Interviewer: The target is a bacterial XRE family transcriptional regulator.

Target sequence: MIKNKLSIMMGVRKMNMAELARLAGLSHVAVFRIYHNKTKTIELETINKLCYALDCKIQDIFEYIPD

Starting minibinder: SSIKEKEAIVKEMYKILAKVEKMSVKEILKHAEKFEKKGQDMAAAILREIAREKKKGPGSKRHKAAIREFEEFINLSQEILDEKNQ

The two are predicted to dock like this:
Amino acid sequence: MIKNKLSIMMGVRKMNMAELARLAGLSHVAVFRIYHNKTKTIELETINKLCYALDCKIQDIFEYIPD
Amino acid sequence: SSIKEKEAIVKEMYKILAKVEKMSVKEILKHAEKFEKKGQDMAAAILREIAREKKKGPGSKRHKAAIREFEEFINLSQEILDEKNQ
Repeated sequence: MIKNKLSIMMGVRKMNMAELARLAGLSHVAVFRIYHNKTKTIELETINKLCYALDCKIQDIFEYIPD
Repeated sequence: SSIKEKEAIVKEMYKILAKVEKMSVKEILKHAEKFEKKGQDMAAAILREIAREKKKGPGSKRHKAAIREFEEFINLSQEILDEKNQ
């Protein structure tokens, strides 16, 4: 399963969703959907923008946990 | 904030959505400030984007797209509240 840690990483950076959207160059709704697990798919470019804005690696935001 | 408080905020957002296309830039920015003071930073940011796009071109594709983004945000906010009430 994929654990969504976006809220945790935002907390580490003291960044809210509006600030993240601005810094990442993403729409507000796109960030809101990812934050609340309201999307099944995420473009690799979107993941790249999130990692850039949060100064982190992919696994800091989306962690695979084997069952 | 309580579920009742969040429901009242979402209801207010729908009321603004119904009028926002015809609101002046100044009036939109006043609503954005009100939401920011309530800790609704996302709503405030989206309203400021609507105001910015209206200032550039009232009725433009970008102006209407920013209003659609506001509607989508409100609908998702309502959906999240409905899930918490189950």

Designer: Every structure and binding effect discussed here is computed, not measured.

Interviewer: The first step is M42→V, in the binder's third helix. What happens?

Designer: Predicted binding is stronger, and this becomes the baseline. Methionine lies against target M17, A18 and H28, while valine keeps only M17. Next door, binder D41 trades its hydrogen bond to target N16 for packing there and hydrogen bonds to the backbone of M17 and A18. The smaller side chain may let D41 settle closer.

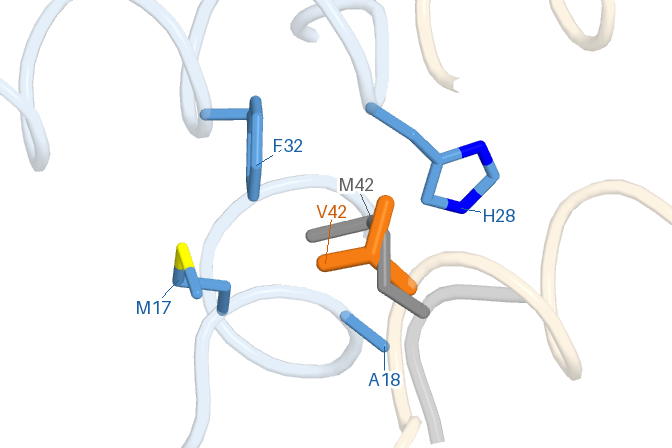
M42→V with target M17, A18, H28 and F32; the old side chain is gray, the new orange and the target residues blue. Dashes in these pictures mark polar contacts in a single prediction; only those that persist from model to model count as bonds in the text.

Interviewer: What about I46→L/F73→M, in helices 3 and 4?

Designer: The pair is computed to be favorable and joins the baseline. L46 keeps target H28 and adds V29, while M73 retains the contact with target F32. Binder V42 also reaches F32, although binder E69 loses its hydrogen bonds to the target backbone. The nonpolar surfaces may fit better, but neither substitution can be credited alone.

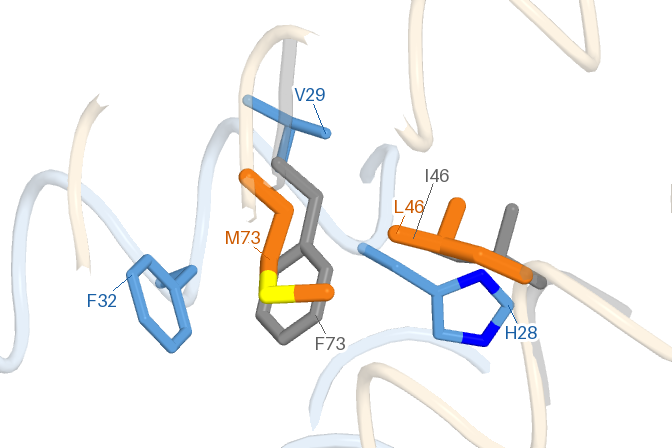
I46→L/F73→M with target H28, V29 and F32.

Interviewer: And V42→M, restoring methionine?

Designer: Predicted binding is much weaker. Methionine adds contact with target H28, but binder A45 loses H28, and binder D41 loses its packing and hydrogen bond with target A18. The longer side chain seems to displace its neighbors.

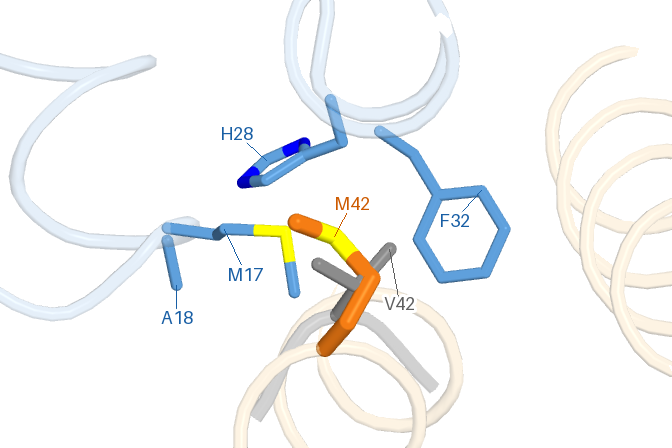
V42→M beside target M17, A18, H28 and F32.

Interviewer: How does D41→M/I80→T fare?

Designer: It is computed to be very unfavorable. M41 touches target N16 but cannot reproduce aspartate's hydrogen bonds to the backbone. In helix 4, isoleucine rests on target H36, whereas threonine only grazes H36 and K38. Either loss could matter.

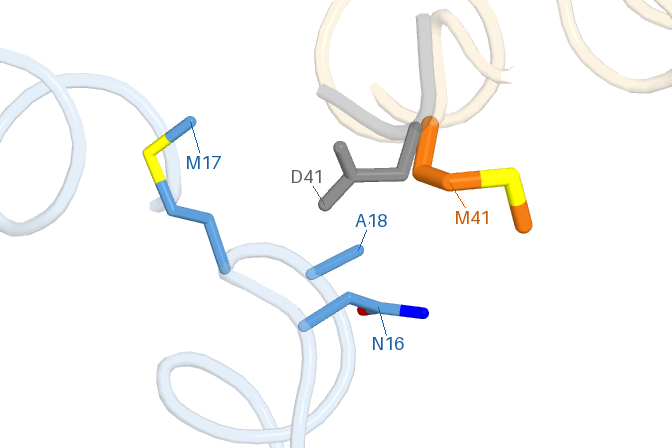
D41→M with target N16, M17 and A18.

Interviewer: What does D41→N/A45→D do?

Designer: It weakens predicted binding. D45 keeps alanine's contact with target H28, adding a hydrogen bond there, packing on A18 and a salt bridge to R22. N41, similar in shape to aspartate but uncharged, loses the backbone hydrogen bonds, which may outweigh those gains.

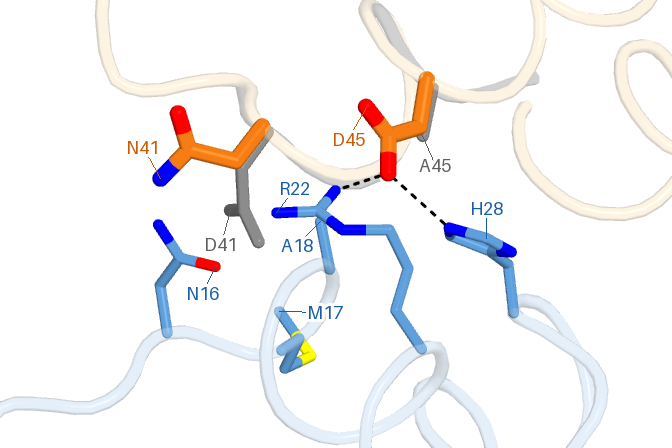
D41→N/A45→D with target N16, M17, A18, R22 and H28.

Interviewer: And the step V42→L/E79→G?

Designer: Binding is predicted to be far weaker. In the baseline, V42 meets target M17 and F32, and E79 pairs with target K38. The variant has no reliable placement, so its contacts are unknown. Leucine might crowd the site, while glycine removes a charge and may loosen helix 4.

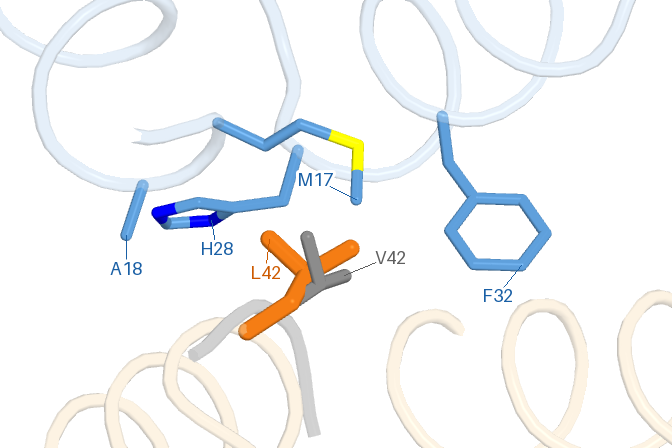
V42→L near target M17, A18, H28 and F32.

Interviewer: What comes of V42→Y/A45→I?

Designer: A large drop in predicted binding. How this variant docks is uncertain. Small side chains facing target M17, F32 and H28 give way to larger ones, so crowding is plausible.

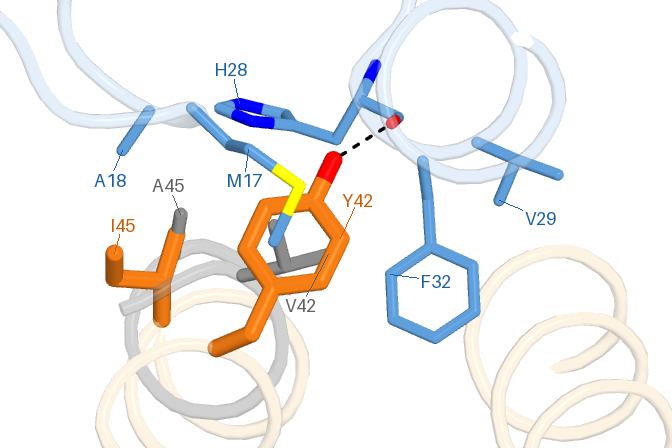
V42→Y/A45→I with target M17, A18, H28, V29 and F32.

Interviewer: How about E79→P?

Designer: That substitution is computed to be highly unfavorable. Glutamate's salt bridge to target K38 disappears, proline makes no lasting contact, and binder E83 loses its own bridge to K38. Proline probably distorts the helix as well as removing the charge.

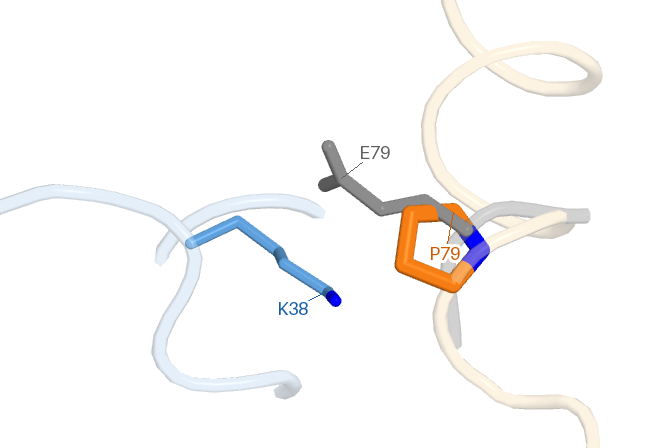
E79→P with target K38.

Interviewer: And A45→S/E49→D, both in helix 3?

Designer: Predicted binding is weaker. Serine keeps alanine's contact with target H28 and adds a hydrogen bond, while position 49 only brushes H28 before and after. These contacts don't explain the decline.

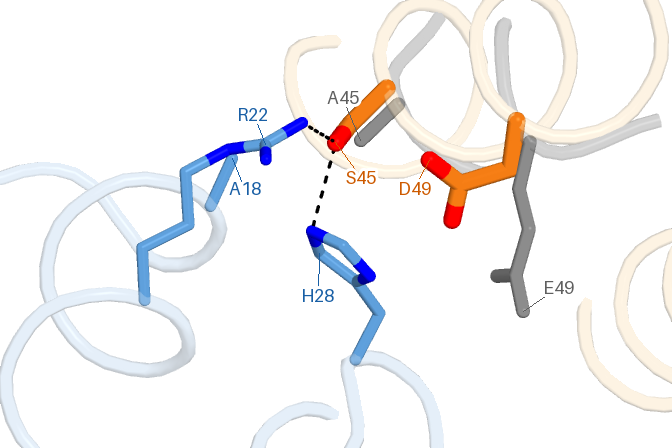
A45→S/E49→D near target A18, R22 and H28.

Interviewer: What happens with I80→N?

Designer: It is computed to be unfavorable. Packing against target H36 gives way to hydrogen bonds with H36 and K38. These must compete with water, so they may not repay the lost nonpolar contact.

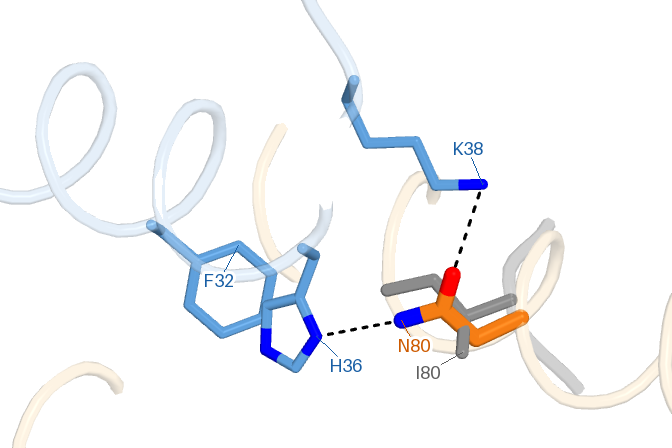
I80→N with target F32, H36 and K38.

Interviewer: How does D41→K/L76→I compare with the baseline?

Designer: Its predicted binding is weaker. Lysine reverses the charge, loses the backbone hydrogen bonds and only skims target N16 and A18. In helix 4, I76 keeps leucine's contacts with target F32, R33 and K38, making position 41 the likelier cause.

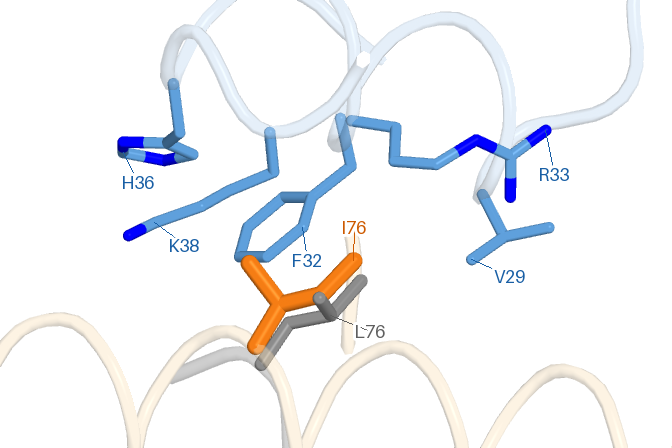
L76→I with target V29, F32, R33, H36 and K38.

Interviewer: And D41→P/L76→I?

Designer: This pair is also computed to be unfavorable. Proline keeps only target N16, I76 retains leucine's partners, and binder V42 gains target H28. The missing aspartate hydrogen bonds may be responsible, though a cost from L76→I cannot be excluded.

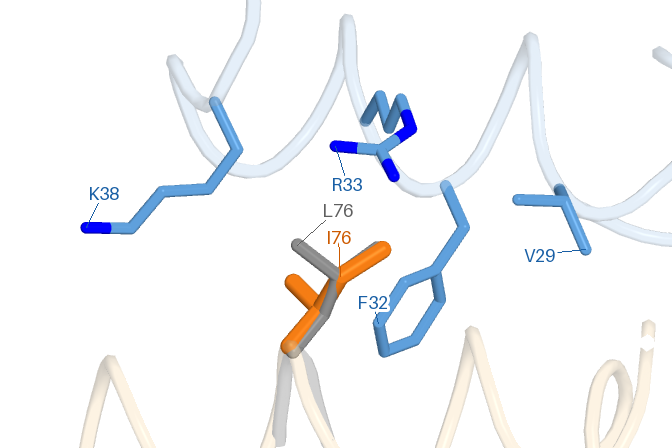
L76→I beside target V29, F32, R33 and K38.

Interviewer: What about D41→L/V42→M?

Designer: Predicted binding weakens sharply. L41 touches target N16 without bonding to the backbone. M42 again reaches target H28 while binder A45 loses it, echoing V42→M alone.

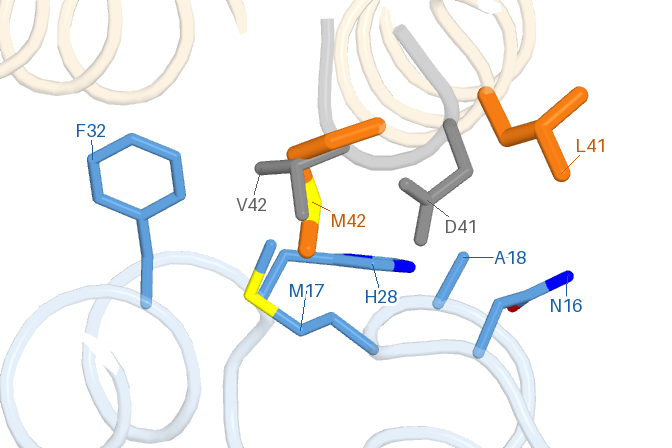
D41→L/V42→M with target N16, M17, A18, H28 and F32.

Interviewer: What does E72→W do in helix 4?

Designer: It is computed to be strongly unfavorable. Glutamate lies against target V29 and forms a salt bridge with R33, whereas tryptophan hardly reaches V29. A large neutral ring apparently cannot replace that charge pairing.

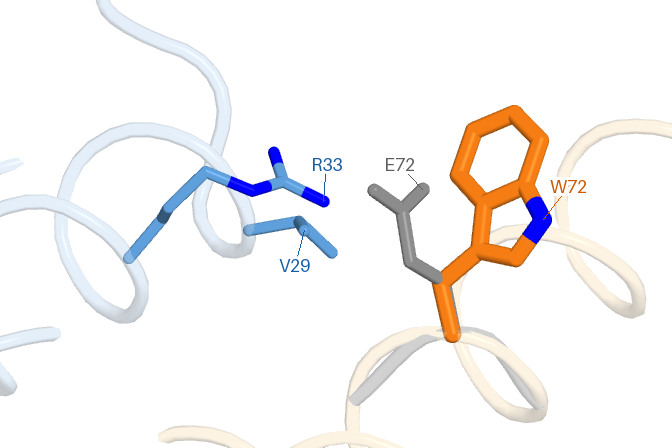
E72→W with target V29 and R33.

Interviewer: And D41→W by itself?

Designer: Binding is predicted to be weaker. Tryptophan keeps target N16 but loses the packing on A18 and the hydrogen bonds to M17 and A18, while binder V42 gains target H28. As a lone substitution, it supports the idea that aspartate itself matters.

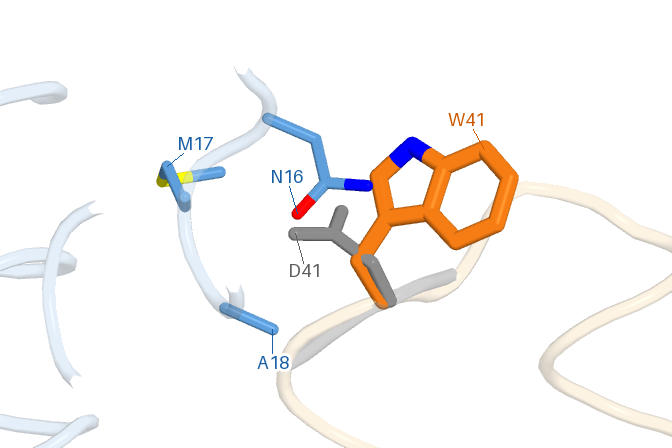
D41→W beside target N16, M17 and A18.

Interviewer: How does D41→K/V42→K turn out?

Designer: Predicted binding is far weaker. No dependable bound arrangement emerges, so I can only infer why. One lysine removes the aspartate that bonds to the target backbone, and the other puts a charge where valine meets nonpolar target M17 and F32.

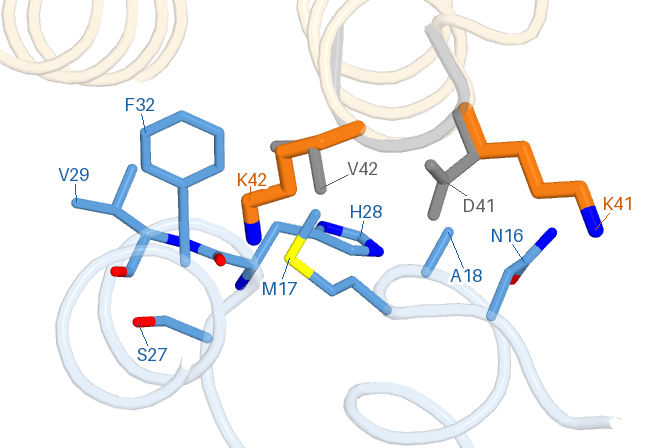
D41→K/V42→K laid onto the baseline pose, with target N16, M17, A18, S27, H28, V29 and F32.

Interviewer: And D41→L/S77→Y?

Designer: The step is computed to be very unfavorable. In helix 4, tyrosine packs against target F32, which serine scarcely reaches, but L41 keeps only target N16 and loses the backbone hydrogen bonds. Each substitution's share is unclear.

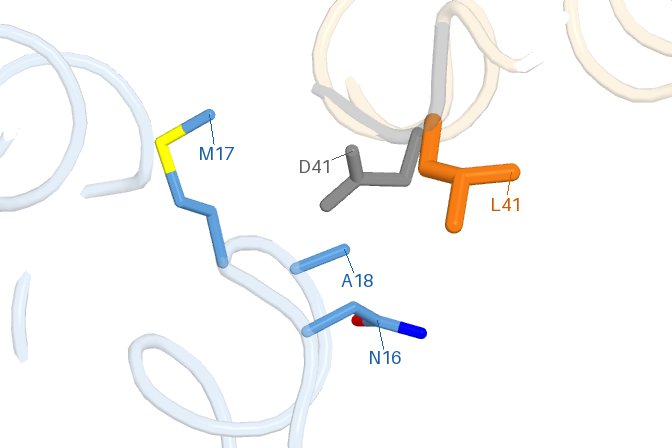
D41→L with target N16, M17 and A18.

Interviewer: Which design is best overall?

Designer: The one carrying M42→V/I46→L/F73→M. Its predicted binding is much stronger than the starting design's, and its interface is modelled with confidence.

Final sequence: SSIKEKEAIVKEMYKILAKVEKMSVKEILKHAEKFEKKGQDVAAALLREIAREKKKGPGSKRHKAAIREFEEMINLSQEILDEKNQ

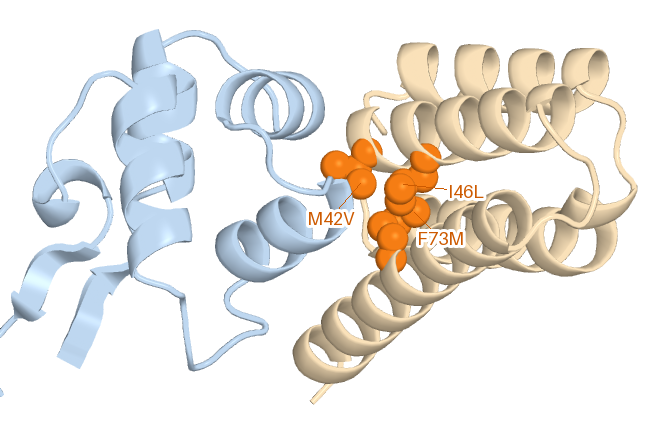
The final complex, with the target pale blue, the binder pale orange and side chains that differ from the start as orange spheres.

Interviewer: So what does this target want from a binder?

Designer: In binder helix 3, the predictions favor aspartate at 41, hydrogen-bonded to the backbone of target M17 and A18, beside a compact nonpolar V42 against M17 and F32. Small A45 and aliphatic L46 cover target H28, with L46 also reaching V29.

In helix 4, they favor nonpolar M73 and L76 on target F32, and I80 on target H36. Acidic side chains meet the target's positive charges: E72 pairs with R33, and E79 and E83 with K38.

They disfavor replacing D41, adding bulk or charge at 42, making 80 polar, removing the salt bridges or putting proline at 79. Several of these preferences rest on paired substitutions, so they are less certain. New contacts often accompany weaker predicted binding, so judge each by what it displaces.